# Tuning a nanobody against a bacterial YlxP-like protein

The target is a bacterial YlxP-like protein: MVLGVLTVEYRLHGNDSLKGKRRIANSLKQKVRNTFNVAIAEVETEDSLTMLRLAVVSVSNSHQHLQSRLDKCLAMMEAVCPEEMVYSDIEIFAAD

The starting binder is a nanobody: EVQLVESGGRLVRTGGSLRLSCAASGRTSSIRVYGWFRQAPGKEREVVAAILARVDLTWHADFVKGRFTISRDNAKNTVYLQMNSLKPEDTAVYYCAAAVKVGGIYQFAYWGQGTQVTVSS

Folding the sequences together gives this model.
């Protein structure tokens, strides 16, 4: 059994308000939740107007299936959000 | 390095509620993820819920969705599992576990001794 954490970070070009950032973040989170059985939230960048860091958590009995799910999630996040993704990372934790 | 101690498991009736606690001590700053796991007799251990150690991002298994809630109190280094609408199928030993990265390896390396939850008809 494995637990995976996908972390991505976007640079928000031209954004100058928390309201504008929240709109971008909420739209992306909703699209991810609607497409994948995962949990997602903003982490570490709550006070930034120009950076948006998101963490995604998912669980599987198969390392290979979890890796594939998170790879697909990352690909979708990059495709549906026009902002520049400047960082991505996948960490998979074994529970045995 | 890290010690986890569960408490709160007991006998409850179907439909009842129970809150489990997991007190963490030692090098708790190294913990990346906390998880609740359970194992019923003759069954494989399964993950119930998880929470990231530094941010409020939680995950719950589908079989407990809407009934169980993981949470934490960072000031007390304590993780909770609120269990509502309990069913006989929830009868198991519940384990708290902590995941770390050590030497480039990511794993749930620290486990509590478990606390028994029994749900009667």
């Amino acid at each position: 059994m494995v637990l995976g954490v996908l972390t991505v970070e976007y640079r928000l070009h031209g954004n100058d308000s928390l309201k504008g950032k929240r709109r971008i973040a909420n739209s992306l989170k909703q699209k991810v939740r609607n497409t994948f059985n995962v949990a997602i939230a903003e982490v570490e960048t709550e006070d930034s107007l120009t950076m948006l860091r998101l963490a995604v958590v998912s669980v599987s009995n198969s390392h290979q299936h979890l890796q594939s799910r998170l790879d697909k999630c990352l690909a979708m996040m990059e495709a549906v959000c026009p902002e520049e993704m400047v960082y991505s990372d996948i960490e998979i934790f074994a529970a045995d | 390095e890290v010690q986890l101690v569960e408490s709160g498991g007991r006998l409850v009736r179907t439909g009842g509620s129970l809150r489990l606690s997991c007190a963490a001590s030692g090098r708790t700053s190294s913990i990346r993820v906390y998880g609740w796991f359970r194992q019923a007799p003759g069954k494989e251990r399964e993950v119930v819920a998880a929470i990231l150690a530094r941010v409020d991002l939680t995950w719950h298994a589908d079989f407990v969705k809407g009934r169980f809630t993981i949470s934490r109190d960072n000031a007390k280094n304590t993780v909770y599992l609120q269990m509502n609408s309990l069913k006989p199928e929830d009868t198991a030993v519940y384990y708290c576990a902590a995941a770390v990265k050590v030497g480039g390896i990511y794993q749930f390396a620290y486990w509590g001794q478990g606390t028994q939850v029994t749900v009667s008809s």

The site lies mostly on the target's beta strands. Target residues Leu3, Val5, Val57 and Phe93 offer a hydrophobic surface, with charged residues such as Glu44 and Glu91 nearby. The nanobody meets it with its three binding loops (CDR1, CDR2 and CDR3) and part of its framework. Numbering runs sequentially along each chain, without an antibody scheme.

Every structure and every effect on binding described here comes from computation, not experiment. Each variant is compared with the working design, the best one up to that point.

## 1. Valine 55 to isoleucine

Changing valine 55 to isoleucine in CDR2 is expected to reduce affinity sharply. The valine rests against target Val43, whereas the variant cannot be placed reliably on the target. There may be no room for even one extra carbon, so valine stays.

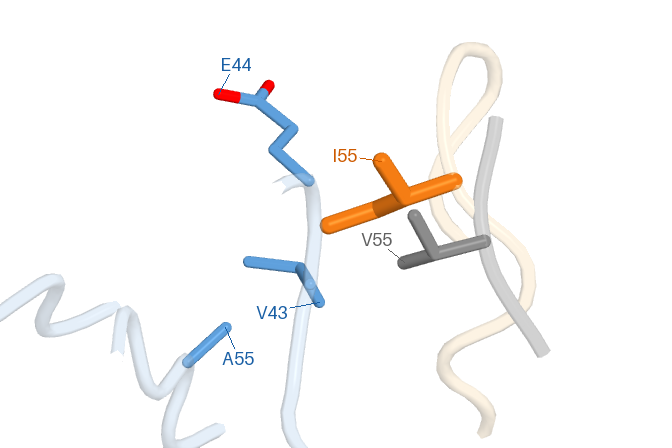
Valine 55 (gray) to isoleucine (orange), with target Val43, Glu44 and Ala55 in blue. In every panel, a dashed line is a polar contact in that particular model; only those that persist from model to model count as bonds in the text.

## 2. Leucine 52 to tyrosine

Also in CDR2, leucine 52 to tyrosine is predicted to destabilize the complex greatly. Leucine lies against target Val5 and Val57, a natural match of aliphatic side chains. With tyrosine, no dependable binding arrangement emerges, perhaps because its long, rigid shape and polar tip fit this patch poorly. Leucine is retained.

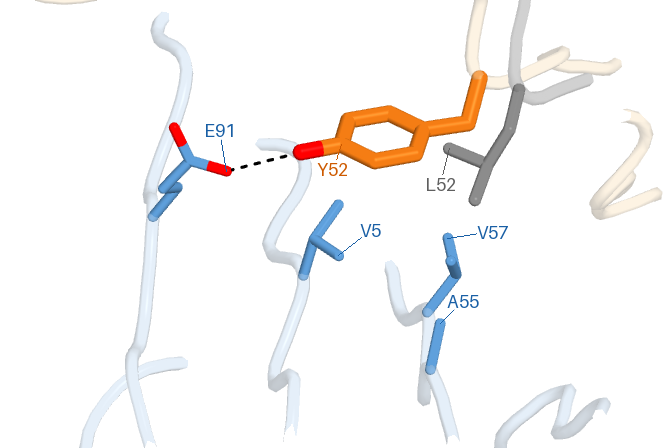
Leucine 52 to tyrosine, with target Val5, Ala55, Val57 and Glu91.

## 3. Tyrosine 106 to histidine

In CDR3, tyrosine 106 to histidine is expected to enhance affinity, and it enters the working design. Histidine keeps the packing against target Glu91 and Phe93 and the backbone hydrogen bond with target Ala94. It gives up tyrosine's hydrogen bond to Glu91 and its contact with target Ile92. Those losses do not explain the gain, though the smaller ring may sit more comfortably.

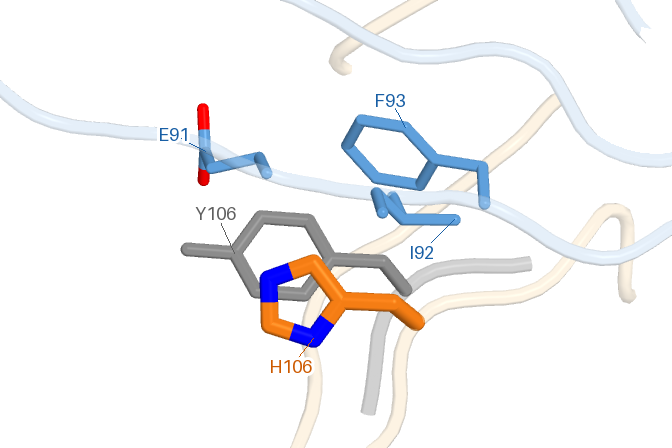
Tyrosine 106 to histidine, beside target Glu91, Ile92 and Phe93.

## 4. Lysine 101 to isoleucine

Lysine 101 to isoleucine, another CDR3 edit, is predicted to stabilize the complex and is carried forward. A salt bridge with target Glu91 gives way to packing against target Phe93. Covering an aromatic ring may be worth more here than an ion pair, whose partners must shed water to meet.

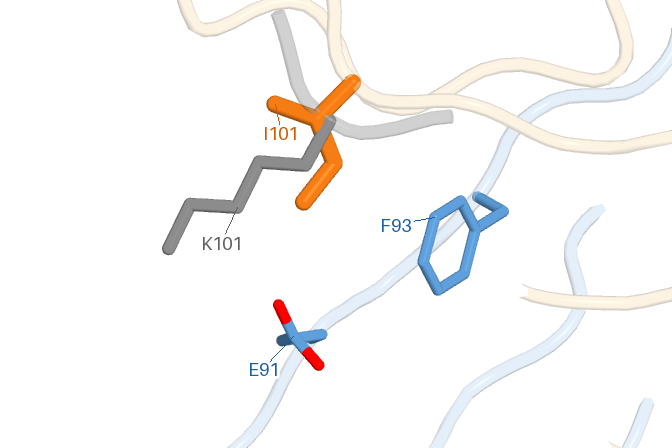
Lysine 101 to isoleucine, with target Glu91 and Phe93.

## 5. Phenylalanine 108 to methionine

A large drop in affinity is expected from phenylalanine 108 to methionine in CDR3. The ring contacts target Leu3, Phe93 and Ala95, while its backbone hydrogen-bonds with that of target Ala94. The methionine variant has no convincing bound position. A flexible chain probably cannot stand in for this broad, rigid surface, and phenylalanine remains.

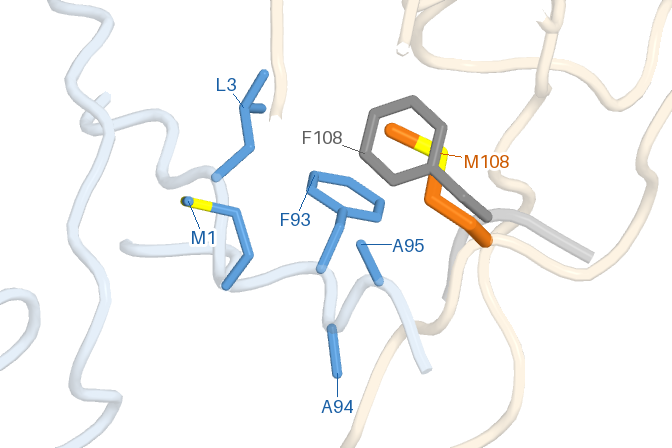
Phenylalanine 108 to methionine, among target Met1, Leu3, Phe93, Ala94 and Ala95.

## 6. Tryptophan 59 to leucine

Editing tryptophan 59 to leucine in CDR2 is predicted to destabilize the complex, so the variant is set aside. Leucine still reaches target Val57 and Val59 and adds target Ser58. Elsewhere, binder Gln107 gains contact with target Ala94, but binder Leu52 loses target Val57. The larger tryptophan may cover this surface better and help position its neighbors.

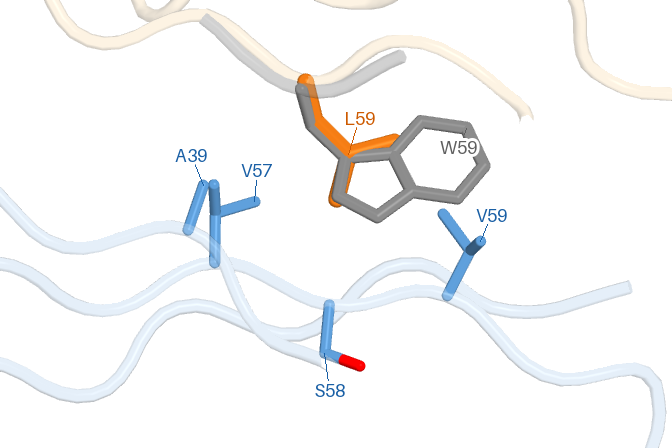
Tryptophan 59 to leucine, with target Ala39, Val57, Ser58 and Val59.

## 7. Isoleucine 101 to arginine

Isoleucine 101 to arginine is expected to reduce affinity. Arginine restores the salt bridge with target Glu91 at the cost of packing on target Phe93. Both positive side chains tried here trail the retained isoleucine, which suggests that hydrophobic contact is the better use of this position.

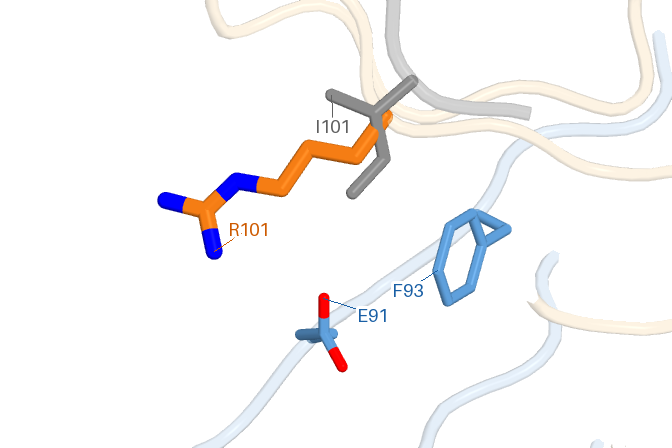
Isoleucine 101 to arginine, beside target Glu91 and Phe93.

## 8. Valine 33 to alanine

In CDR1, valine 33 to alanine is predicted to destabilize the complex severely and is dropped. Valine touches target Leu3 and Phe93, while alanine makes no lasting contact. Framework residue Phe37 also loses its contact with target Met1. Shortening the side chain probably leaves a gap in the hydrophobic interface.

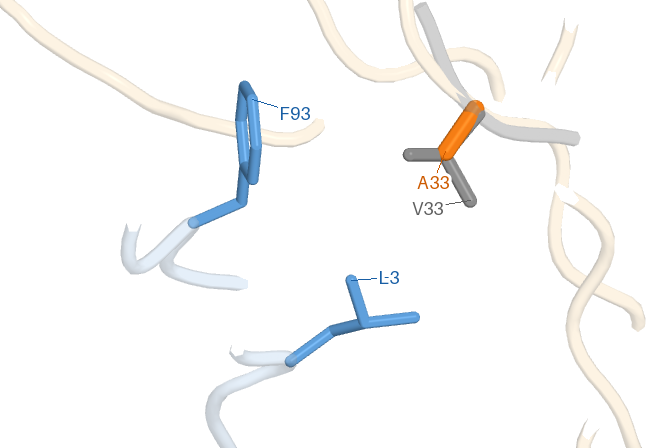
Valine 33 to alanine, with target Leu3 and Phe93.

## 9. Valine 33 to phenylalanine

Valine 33 to phenylalanine is expected to reduce affinity greatly. The ring keeps target Leu3 and Phe93 and extends to target Val5 and Val57. However, binder Leu52 loses those same two valines, and binder Phe37 loses target Met1. The ring seems to displace existing packing, so valine, which beats both a smaller and a larger residue, stays.

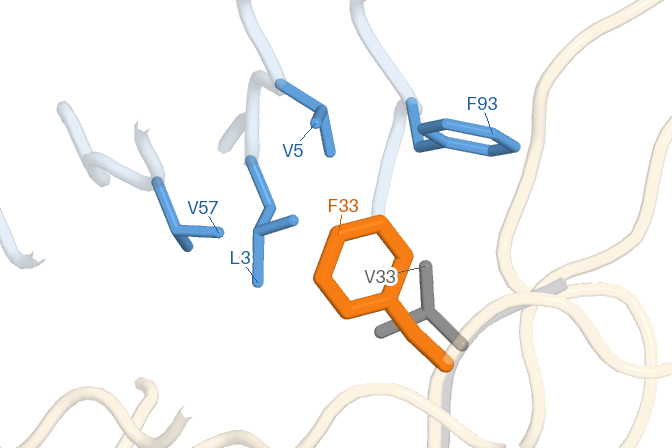
Valine 33 to phenylalanine, among target Leu3, Val5, Val57 and Phe93.

## 10. Histidine 106 to valine

With histidine 106 to valine, the complex is predicted to be strongly destabilized. Histidine lies against target Glu91 and Phe93 and pairs its backbone with target Ala94, but the variant yields no trustworthy placement. A short side chain that branches next to the backbone may be a poor substitute for a flat ring. Histidine is kept.

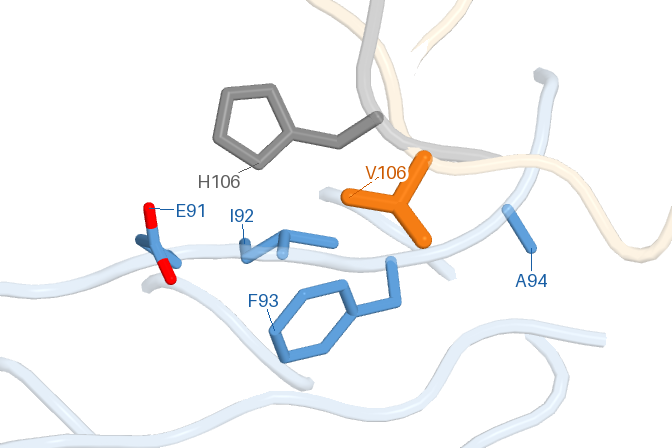
Histidine 106 to valine, with target Glu91, Ile92, Phe93 and Ala94.

## 11. Arginine 32 to asparagine

Changing arginine 32 to asparagine in CDR1 is expected to reduce affinity steeply, and the edit is discarded. Asparagine preserves the contact with target Phe93 but loses the salt bridge to target Glu91. This ion pair appears valuable, unlike the one from binder position 101, and a short, neutral amide cannot supply it.

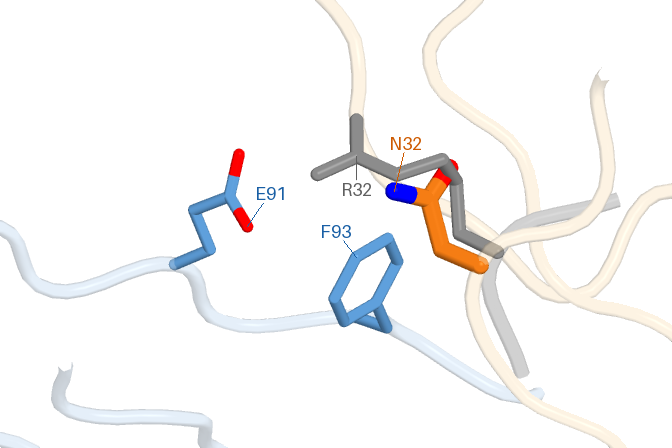
Arginine 32 to asparagine, beside target Glu91 and Phe93.

## 12. Glutamine 107 to isoleucine

Glutamine 107 to isoleucine in CDR3 leaves predicted affinity essentially unchanged. Either residue only grazes target Phe93 and Ala94, which may be why the swap matters little. Binder His106 picks up a contact with target Ile92 without evident benefit, and the working design keeps glutamine.

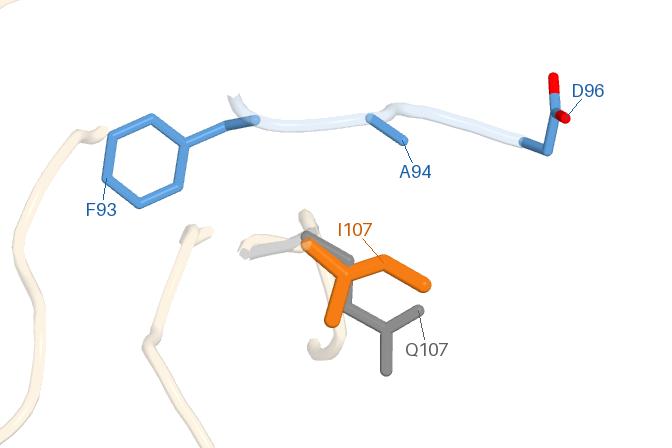
Glutamine 107 to isoleucine, with target Phe93, Ala94 and Asp96.

## 13. Histidine 106 to tyrosine

Returning histidine 106 to tyrosine is predicted to destabilize the complex greatly, so histidine stays. Tyrosine keeps histidine's contacts and regains target Ile92, but now, with binder Ile101 present, lacks its earlier hydrogen bond to target Glu91. An unpartnered hydroxyl could add to the penalty, although tyrosine trails histidine even with that bond.

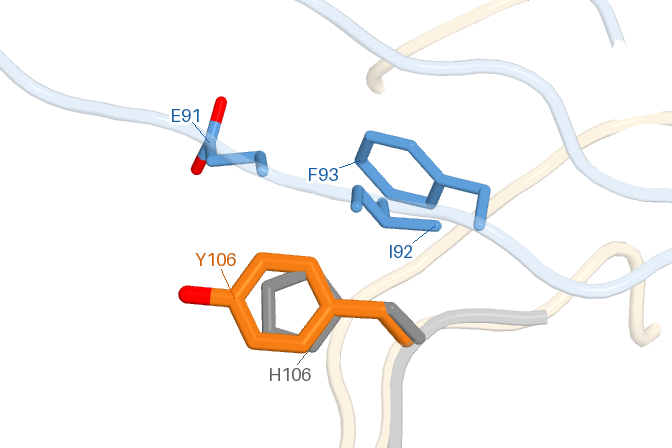
Histidine 106 to tyrosine, with target Glu91, Ile92 and Phe93.

## 14. Alanine 50 to glycine

In CDR2, alanine 50 to glycine is expected to reduce affinity sharply and is not adopted. Alanine only brushes target Leu3, and glycine has no consistent contact. So small a loss hardly explains the result. The methyl group may support neighboring side chains, or glycine may loosen the backbone.

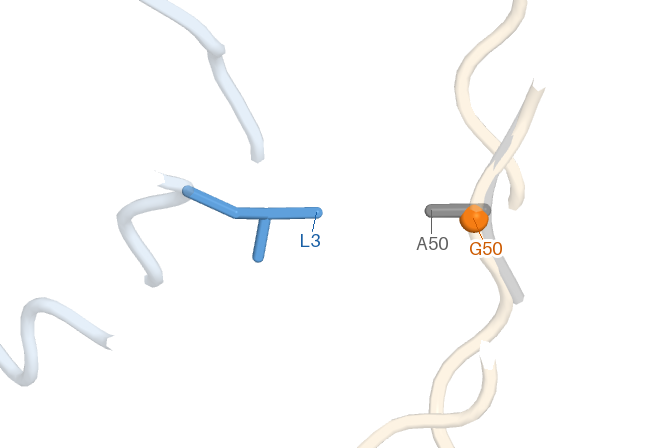
Alanine 50 to glycine, near target Leu3.

## 15. Histidine 106 to isoleucine

Histidine 106 to isoleucine is predicted to destabilize the complex severely, leaving the working design as it is. Histidine's fit against target Glu91 and Phe93 gives way to an uncertain binding arrangement, as with valine. Together, the variants here suggest a preference for a compact ring over a branched chain or a larger ring.

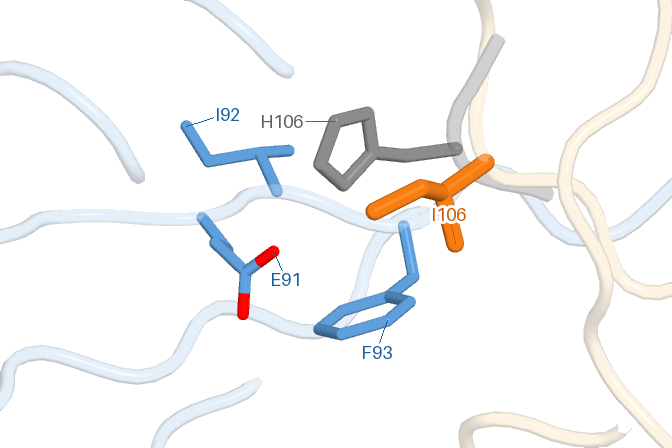
Histidine 106 to isoleucine, beside target Glu91, Ile92 and Phe93.

## 16. Aspartate 56 to glycine

Aspartate 56 to glycine in CDR2 is expected to enhance affinity and joins the working design. Aspartate scarcely reaches target Ala41, and glycine makes no regular contact. Nearby, binder Arg54 gains a salt bridge with target Glu44 while approaching the like-charged target Arg53. Glycine may let the loop settle differently, or removing a carboxylate near a hydrophobic surface may help.

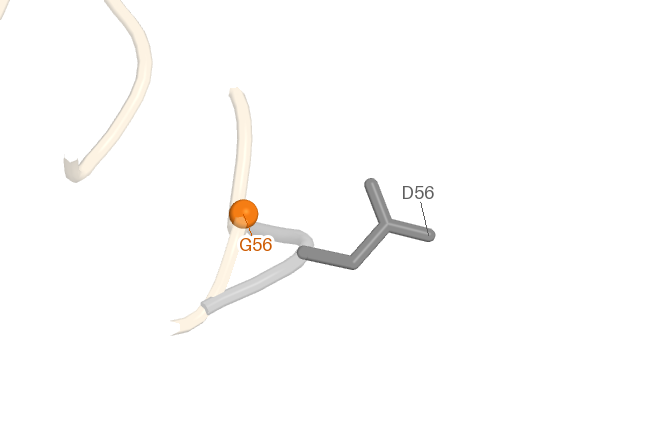
Aspartate 56 to glycine, with no target residue close enough to draw.

## 17. Arginine 54 to histidine

Arginine 54 to histidine is predicted to leave the complex about as stable as before, so arginine remains. Histidine has no persistent target contact, losing both the attraction to target Glu44 and the repulsion from target Arg53. These may roughly cancel, which suggests that the salt bridge alone does not explain the benefit of binder Gly56.

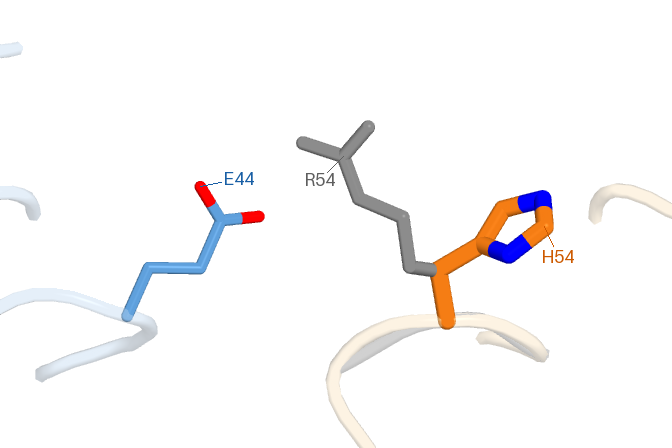
Arginine 54 to histidine, with target Glu44.

## The final design

The best design carries tyrosine 106 to histidine, lysine 101 to isoleucine and aspartate 56 to glycine. Together they are expected to enhance affinity greatly over the start, and the interface is modelled with confidence.

Its sequence is: EVQLVESGGRLVRTGGSLRLSCAASGRTSSIRVYGWFRQAPGKEREVVAAILARVGLTWHADFVKGRFTISRDNAKNTVYLQMNSLKPEDTAVYYCAAAVIVGGIHQFAYWGQGTQVTVSS

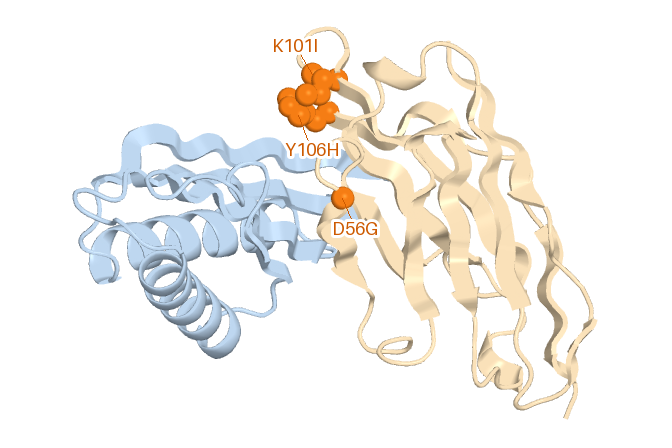
The final complex, with the target pale blue, the binder pale orange and the side chains that differ from the start as orange spheres.

## What this target wants from a binder

The predictions favor closely fitted hydrophobic packing. Around target Leu3 and Phe93, that means a medium-sized Val33, an aromatic Phe108 and a nonpolar Ile101 on the binder. In CDR2, Leu52, Val55 and the broad Trp59 cover the target's valines, and Ala50 is favored over glycine. Binder Leu57 and framework Phe37 and Val47 also pack on the target, though no variant tests them.

Along the target strand from Glu91 to Ala94, the models favor a compact histidine at binder position 106, with backbone hydrogen bonds from it and binder Phe108. Positive charge aimed at target Glu91 is favored at binder position 32 and disfavored at 101. Glycine is preferred to aspartate at binder position 56, while 54 and 107 each tolerate the one replacement tried.

The predictions argue against resizing the fitted hydrophobic residues, replacing interface rings with aliphatic chains, or removing the charge of binder Arg32. An added contact is no guarantee of better predicted affinity, especially when a neighbor loses its own.